Q: The target is an FeS cluster biogenesis domain-containing protein from Bacillaceae, possibly a single domain of it, and the binder is a 73-residue minibinder.

Target sequence: MKIEIRDAALEELSKIQFSNSEGIRILAEFVGTCSIATDIQLQIEEKQSDDEVITESGVNFFVPEKSLESLPSIIFLDFKPGFGYKISSAEETFGYNFKLKPRNVK

Starting design: SPDREAIKMLQAMLRKIHREFMSGLISRREYVMLIRQLIRMIEMHIKVVKSESRRERYKNILRIVKNMLKKNQ

Predicted structure:
Amino acid sequence: MKIEIRDAALEELSKIQFSNSEGIRILAEFVGTCSIATDIQLQIEEKQSDDEVITESGVNFFVPEKSLESLPSIIFLDFKPGFGYKISSAEETFGYNFKLKPRNVK
Amino acid sequence: SPDREAIKMLQAMLRKIHREFMSGLISRREYVMLIRQLIRMIEMHIKVVKSESRRERYKNILRIVKNMLKKNQ
Repeated sequence: MKIEIRDAALEELSKIQFSNSEGIRILAEFVGTCSIATDIQLQIEEKQSDDEVITESGVNFFVPEKSLESLPSIIFLDFKPGFGYKISSAEETFGYNFKLKPRNVK
Repeated sequence: SPDREAIKMLQAMLRKIHREFMSGLISRREYVMLIRQLIRMIEMHIKVVKSESRRERYKNILRIVKNMLKKNQ
């Protein structure tokens, strides 16, 4: 899986001070409740042993197998000021108001 | 992994078929025909997959697809 980070998103991510073991967990789930969709959440977390680690422009992304199965091979990460992160592929936009959820531990 | 790629493909096919139905590009009859074809494909994957965890992933997709068929018949 490949993550292409647009300049606006890279600028926003550069504001975050990650510890050595921290990165962004991409949680993606294929759902079929009211509509067919891929639900995505972004969470600052520590690496887990079962994660696929994708490092792009010095940012670590942790992608569990369920997320890998639910996302296309290439995703684009952008940032829209006033909205949040945008996630898309060549074929579709998954959303444009994703928030990066802060780490749970103090 | 071949099963990871198959699961990705099945999910992508369902998203595309559903999008085309909701946008009016295909009729309800066409949607039902395509969904039934997708069900047969998923059932074939379930029969041949060796990993129990991968079989459960296919079964979850099958459940979603069958529910969509039920709603739109």

How does the starting design sit on the target?

A: All structures and binding effects discussed here are inferred by computation, not measured. The binder uses its first and third helices. Its Gln11, Leu14, Arg15, His18, Ile64 and Met68 gather around the target's hydrophobic Phe30 and Ile36, while its Lys71 hydrogen-bonds to the backbone of target Thr33, in the loop between them. The binder's arginines form salt bridges with acidic target residues: Arg4 with Glu52 and Glu65, Arg54 with Glu65, Arg57 with Glu69, and Arg15 and Arg19 with Glu92. This is the working design, against which each mutant is compared unless a better one replaces it.

Q: What happens with asparagine in place of Arg15, in the binder's first helix?

A: The predicted effect is negative. Arginine lies against the target's Phe30 and Ile36, hydrogen-bonds to Thr38 and pairs with Glu92. Short, neutral asparagine probably cannot do all that, although the mutant's placement is too uncertain to say what survives.

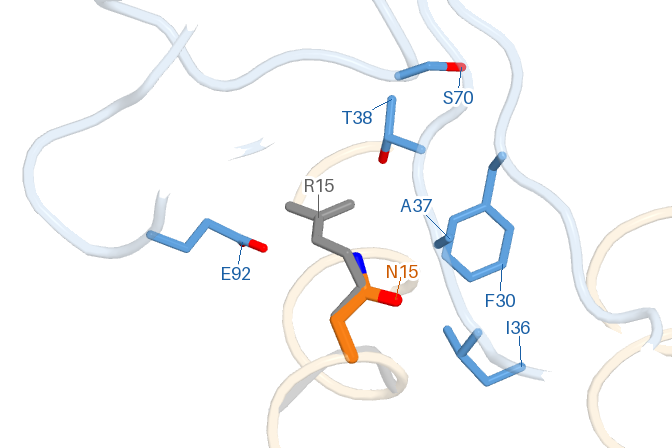
Asparagine (orange) in place of binder Arg15 (gray), overlaid on the working design's pose, with target residues including Phe30, Ile36, Thr38 and Glu92 in blue. Only one of the repeated predictions is pictured each time, with dashes for its possible hydrogen bonds; only those that persist from model to model count as bonds in the text.

Q: And leucine in place of Arg15?

A: This is also a poorer predicted binder, so arginine stays. No reliable bound arrangement emerges. Leucine is hydrophobic but offers neither charge nor side-chain hydrogen bonds, which suggests that nonpolar contact alone is not enough here.

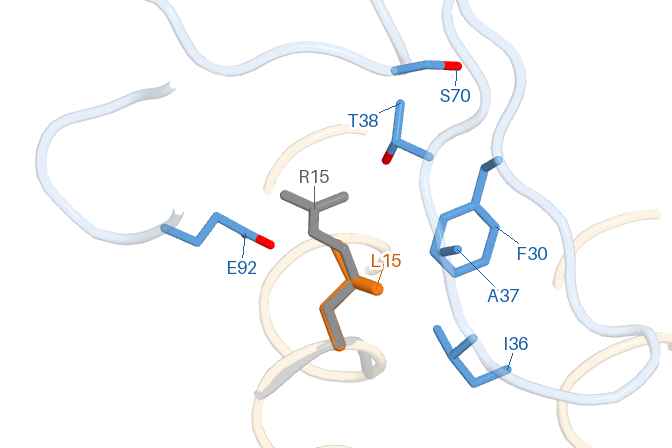
Leucine in place of binder Arg15, overlaid on the working design's pose, with target Phe30, Ile36, Thr38 and Glu92.

Q: What about tryptophan in place of Arg54, in the third helix?

A: The substitution is predicted to be damaging and is not kept. Arginine forms a salt bridge with target Glu65, which a bulky neutral ring cannot do. That loss is a plausible cause, but how this mutant sits is unclear.

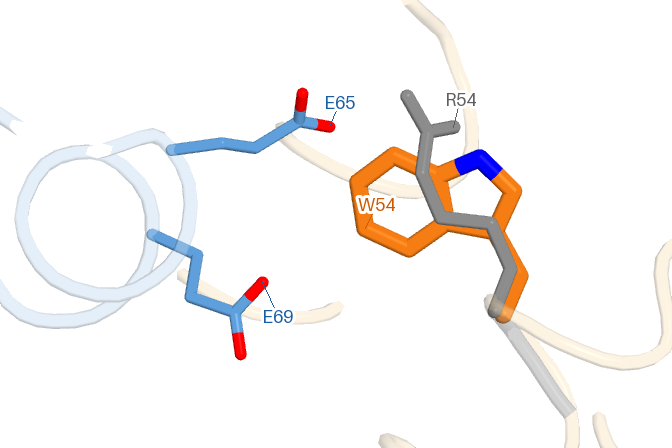
Tryptophan in place of binder Arg54, with target Glu65 and Glu69.

Q: How does asparagine in place of Met68, further along that helix, fare?

A: It is predicted to be tolerated, with about the same result, and the working design is unchanged. Methionine rests against target Ile36, whereas the mutant cannot be placed with confidence. Methionine's contact may therefore contribute little.

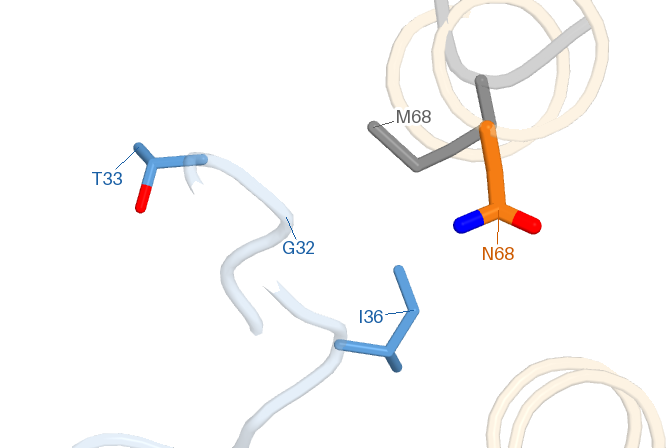
Asparagine in place of binder Met68, with target Gly32, Thr33 and Ile36.

Q: And next door, serine in place of Asn67?

A: The predicted effect is neutral, and asparagine remains. It only grazes target Gly32, so there is probably little to lose by swapping it for another small polar residue. Where the serine would sit is uncertain.

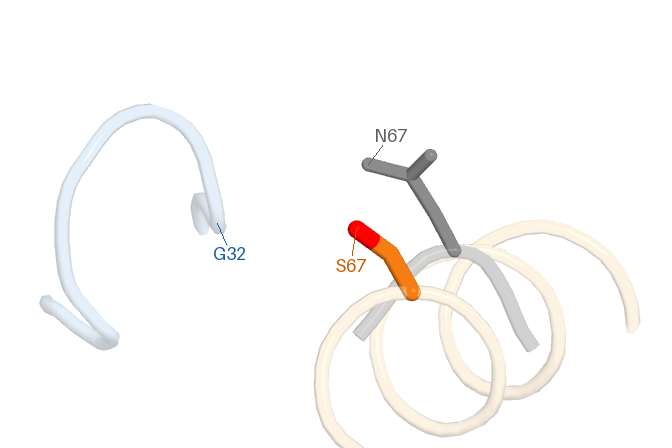
Serine in place of binder Asn67, with target Gly32.

Q: What does arginine in place of Lys71, near the binder's end, do?

A: It is expected to bind about equally well, so lysine stays. Lysine's hydrogen bond to the backbone of target Thr33 gives way to glancing contact with Thr33 and Cys34. That bond alone does not seem decisive in this design.

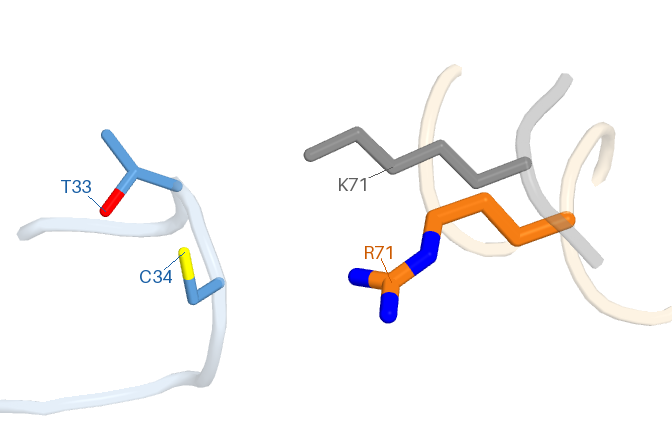
Arginine in place of binder Lys71, with target Thr33 and Cys34.

Q: Back in the first helix, what about methionine in place of Leu14?

A: This mutant is expected to be a much stronger binder, and it becomes the working design. Both side chains lie against target Phe30 and Ile36, but their surroundings differ. Binder His18 gains a hydrogen bond to target Ser35, and binder Met68 now meets target Gly32 and Ser35, while binder Arg15 leaves Phe30. Flexible, unbranched methionine may fit the hydrophobic patch in a way that lets the neighboring loop settle against the binder.

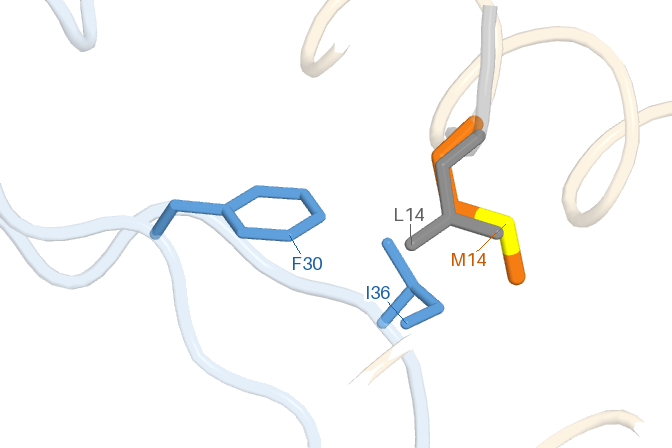
Methionine in place of binder Leu14, with target Phe30 and Ile36.

Q: With Met14 present, what comes of glutamate in place of Met68?

A: The predicted effect is strongly positive, and Glu68 joins Met14 in the working design. Glutamate keeps the contact with target Ile36 and gives up those with Gly32 and Ser35, while binder Lys71 gains a hydrogen bond to the Gly32 backbone. One possible explanation is that the negative charge, about a helical turn from Lys71, steers that lysine toward the target loop.

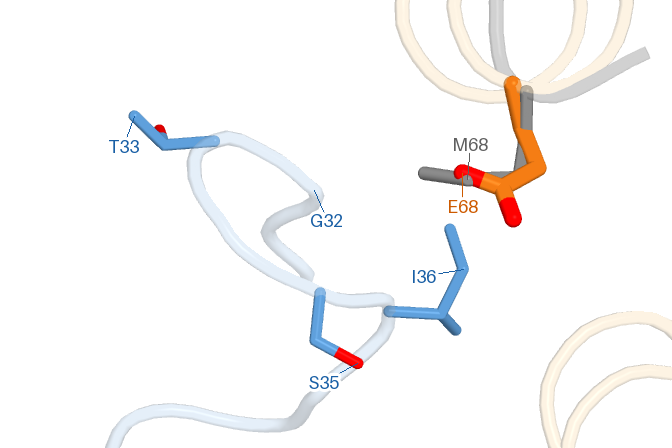
Glutamate in place of binder Met68, with target Gly32, Thr33, Ser35 and Ile36.

Q: And leucine in place of that Glu68?

A: It is a far poorer predicted binder, so glutamate is retained. Leucine still touches target Ile36, and binder Arg15 regains contact there, but binder Lys71 loses its hydrogen bonds to the backbone of target Gly32 and Thr33. This fits the idea that glutamate supports the lysine in a way that a hydrophobic side chain cannot.

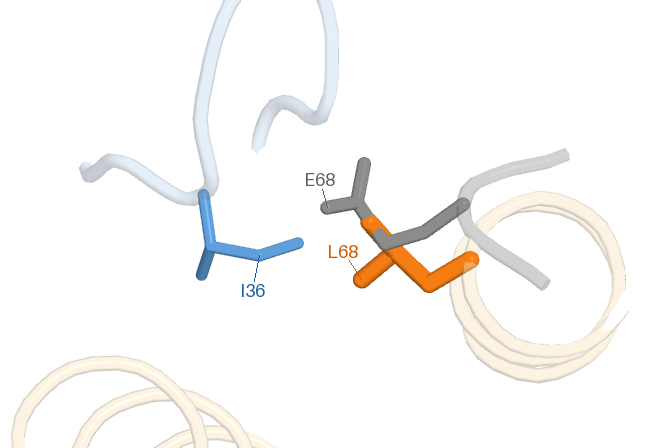
Leucine in place of binder Glu68, with target Ile36.

Q: What happens with lysine in place of Arg54?

A: The substitution is predicted to be advantageous, and the working design now carries Met14, Lys54 and Glu68. Arginine at this stage forms salt bridges with target Glu65 and Glu69, and lysine does the same. Elsewhere, binder Arg15 stops packing against target Glu92. A positive charge suits this acidic surface, but the contacts do not explain why lysine is preferred.

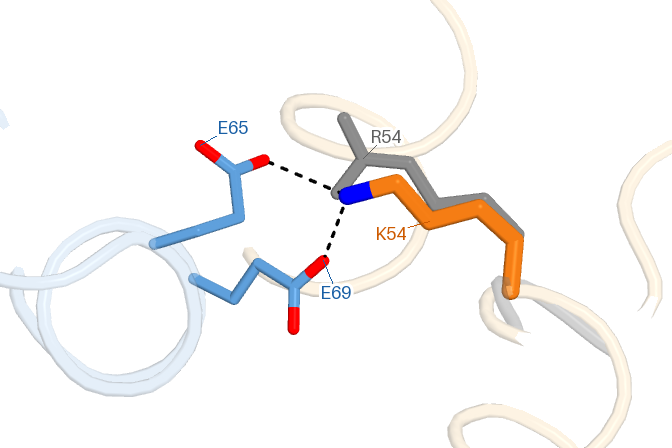
Lysine in place of binder Arg54, with target Glu65 and Glu69.

Q: How about phenylalanine in place of Ile64, in the third helix?

A: That is predicted to be severely damaging, and isoleucine stays. Isoleucine sits against target Phe30 and Val31. The ring keeps those contacts and also reaches Gly32, but binder Lys71 loses its hydrogen bond to that glycine's backbone. The added bulk may crowd the loop, costing more than the extra contact brings.

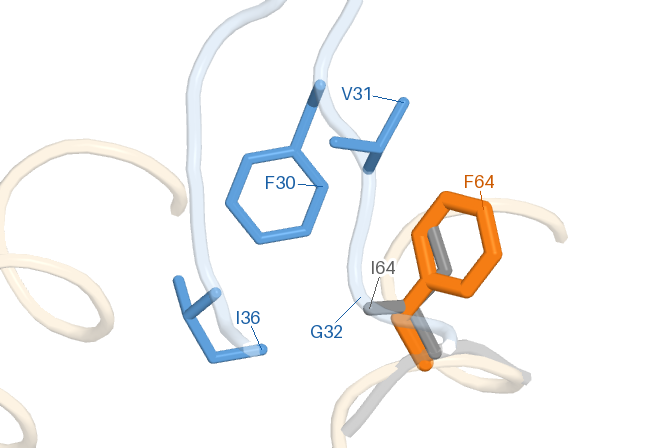
Phenylalanine in place of binder Ile64, with target Phe30, Val31, Gly32 and Ile36.

Q: What does isoleucine in place of Met14 do?

A: The mutant is expected to be a weaker binder and is set aside. Isoleucine meets target Phe30 and Ile36 as methionine does, and binder Arg15 even gains a hydrogen bond to target Thr38 and packing against Glu92. The contacts do not account for the decline, though methionine's advantage over both leucine and isoleucine suggests that an unbranched chain fits better.

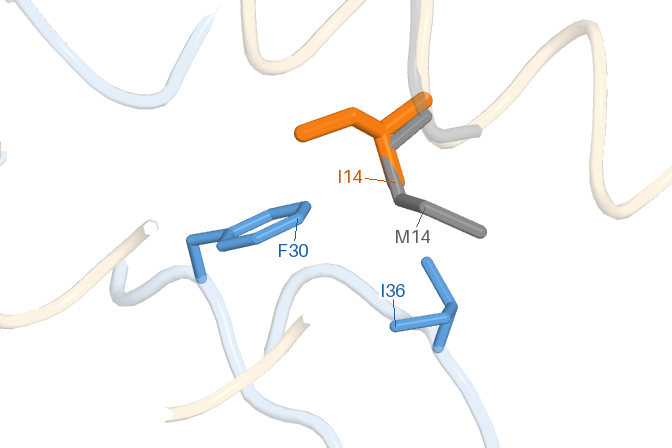
Isoleucine in place of binder Met14, with target Phe30 and Ile36.

Q: And phenylalanine in place of Arg57, in the third helix?

A: The predicted effect is strongly negative, so arginine remains. Both residues lie along target Lys66 and Glu69. Phenylalanine removes a positive charge close to that lysine, but also the salt bridge to Glu69. Meanwhile, binder Arg4 trades its bridge with target Glu52 for one with Glu69, and binder Arg15 gains a hydrogen bond to target Thr38. Arg57's attraction to the glutamate appears to outweigh the nearby repulsion.

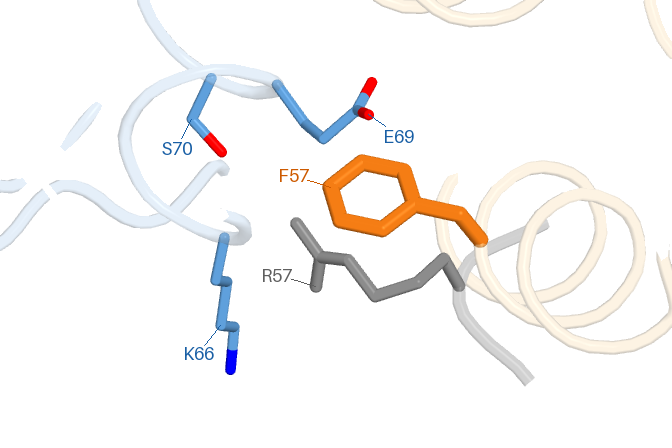
Phenylalanine in place of binder Arg57, with target Lys66, Glu69 and Ser70.

Q: What about valine in place of Ile7, in the first helix?

A: It is a poorer predicted binder and is not carried forward. Either side chain rests on target Glu69. Binder Lys8 gains contact with target Pro72, and binder Arg57's charge is no longer close to target Lys66, neither of which looks harmful. Valine, being a carbon smaller, may simply fill the space less well.

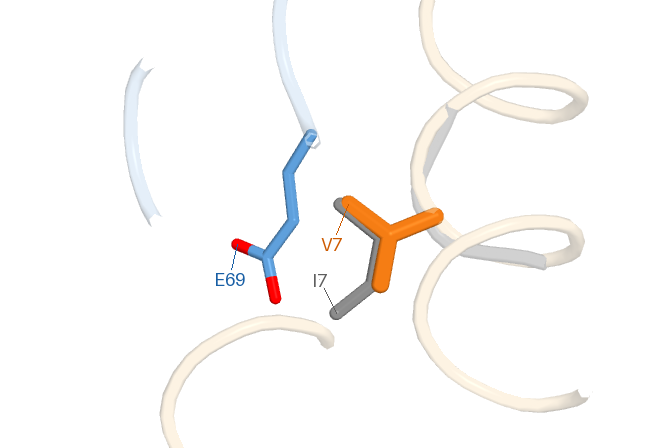
Valine in place of binder Ile7, with target Glu69.

Q: And lysine in place of Ile7?

A: This is expected to be a much weaker binder, so isoleucine stays. Lysine keeps the contact with target Glu69 and adds a salt bridge, while binder Gln11 gains contacts with the Glu69 backbone and target Ser70. However, binder Arg4 and Lys54 lose their bridges to target Glu52 and Glu65 respectively, and binder His18 loses its hydrogen bond to target Ser35. Glu69 already pairs with binder Lys54 and Arg57, so another positive charge may upset the existing arrangement.

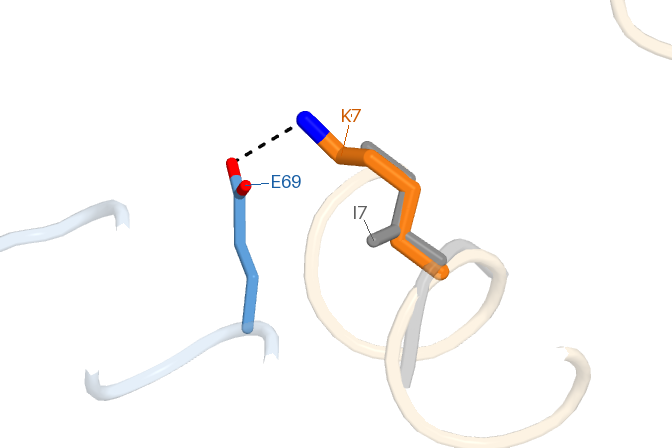
Lysine in place of binder Ile7, with target Glu69.

Q: How does aspartate in place of Glu68 fare?

A: The predicted effect is negative, and glutamate is kept. Aspartate preserves the charge and the contact with target Ile36. Binder Gln11 gains contact with target Ser70 and binder Arg15 bonds to target Thr38, but the hydrogen bond from binder His18 to target Ser35 disappears. Glutamate's length seems to matter as well as its charge.

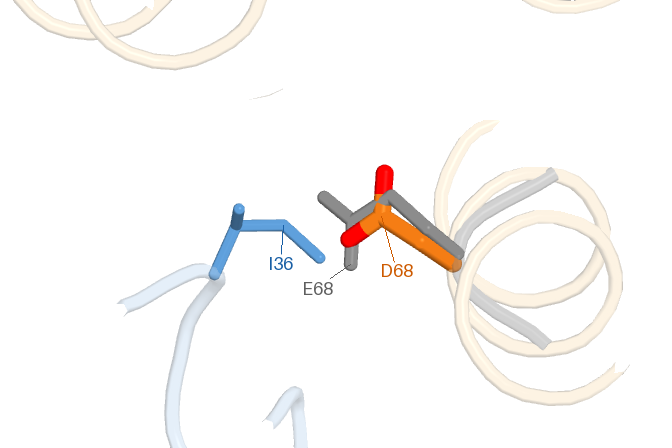
Aspartate in place of binder Glu68, with target Ile36.

Q: What about leucine in place of Glu68 now that the binder has Lys54?

A: It is again predicted to be highly damaging, and the working design stands. Contact with target Ile36 persists, while binder Lys71 once more lets go of the backbone of target Gly32 and Thr33. The same pattern with either residue at binder position 54 supports a local role for the glutamate.

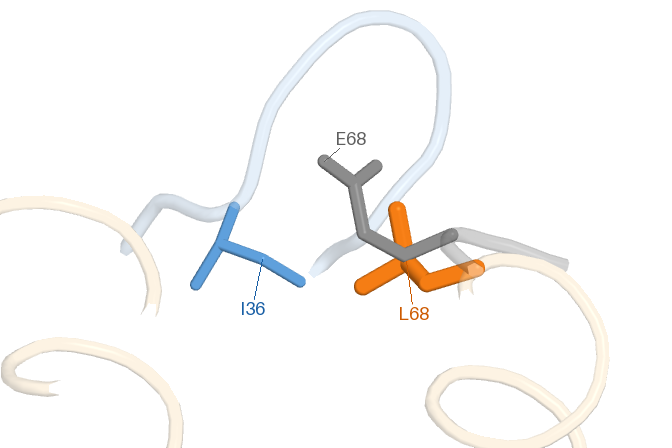
Leucine in place of binder Glu68, with target Ile36.

Q: Which design comes out best overall?

A: The one with methionine in place of Leu14, lysine in place of Arg54 and glutamate in place of Met68. It is a far better predicted binder than the starting design, and its interface is modelled with confidence.

Its sequence is: SPDREAIKMLQAMMRKIHREFMSGLISRREYVMLIRQLIRMIEMHIKVVKSESKRERYKNILRIVKNELKKNQ

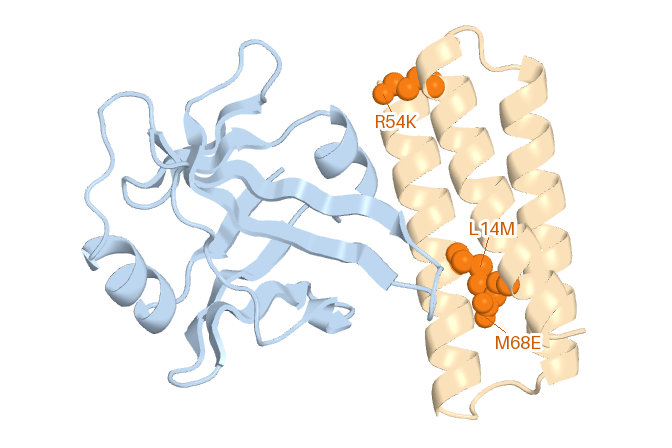
The whole final complex, with the target in pale blue, the binder in pale orange and the binder's Met14, Lys54 and Glu68 side chains as orange spheres.

Q: So what does this target want from a binder?

A: The predictions favor well-fitted hydrophobic side chains over target Phe30 and Ile36, with flexible methionine at binder position 14 and isoleucine at 64, accompanied by the binder's Gln11, His18 and Ile61. Along the target loop, they favor hydrogen bonds from binder His18 to Ser35 and from binder Lys71 to the backbone of Gly32 and Thr33. Glutamate does best at binder position 68, perhaps by positioning that lysine.

They also favor positive charges facing the target's glutamates: binder Arg4, Lys54 and Arg57 toward the cluster of Glu52, Glu65 and Glu69, and binder Arg15 and Arg19 toward Glu92. Binder position 7 does best as isoleucine, even though it faces an acid.

In the binder, the predictions argue against removing the charge at 15, 54 or 57, shrinking or charging position 7, and using branched chains at 14, phenylalanine at 64, or a hydrophobic or shorter acidic residue at 68. An added contact or salt bridge can accompany much weaker predicted binding, so each substitution is best judged together with what happens to its neighbors.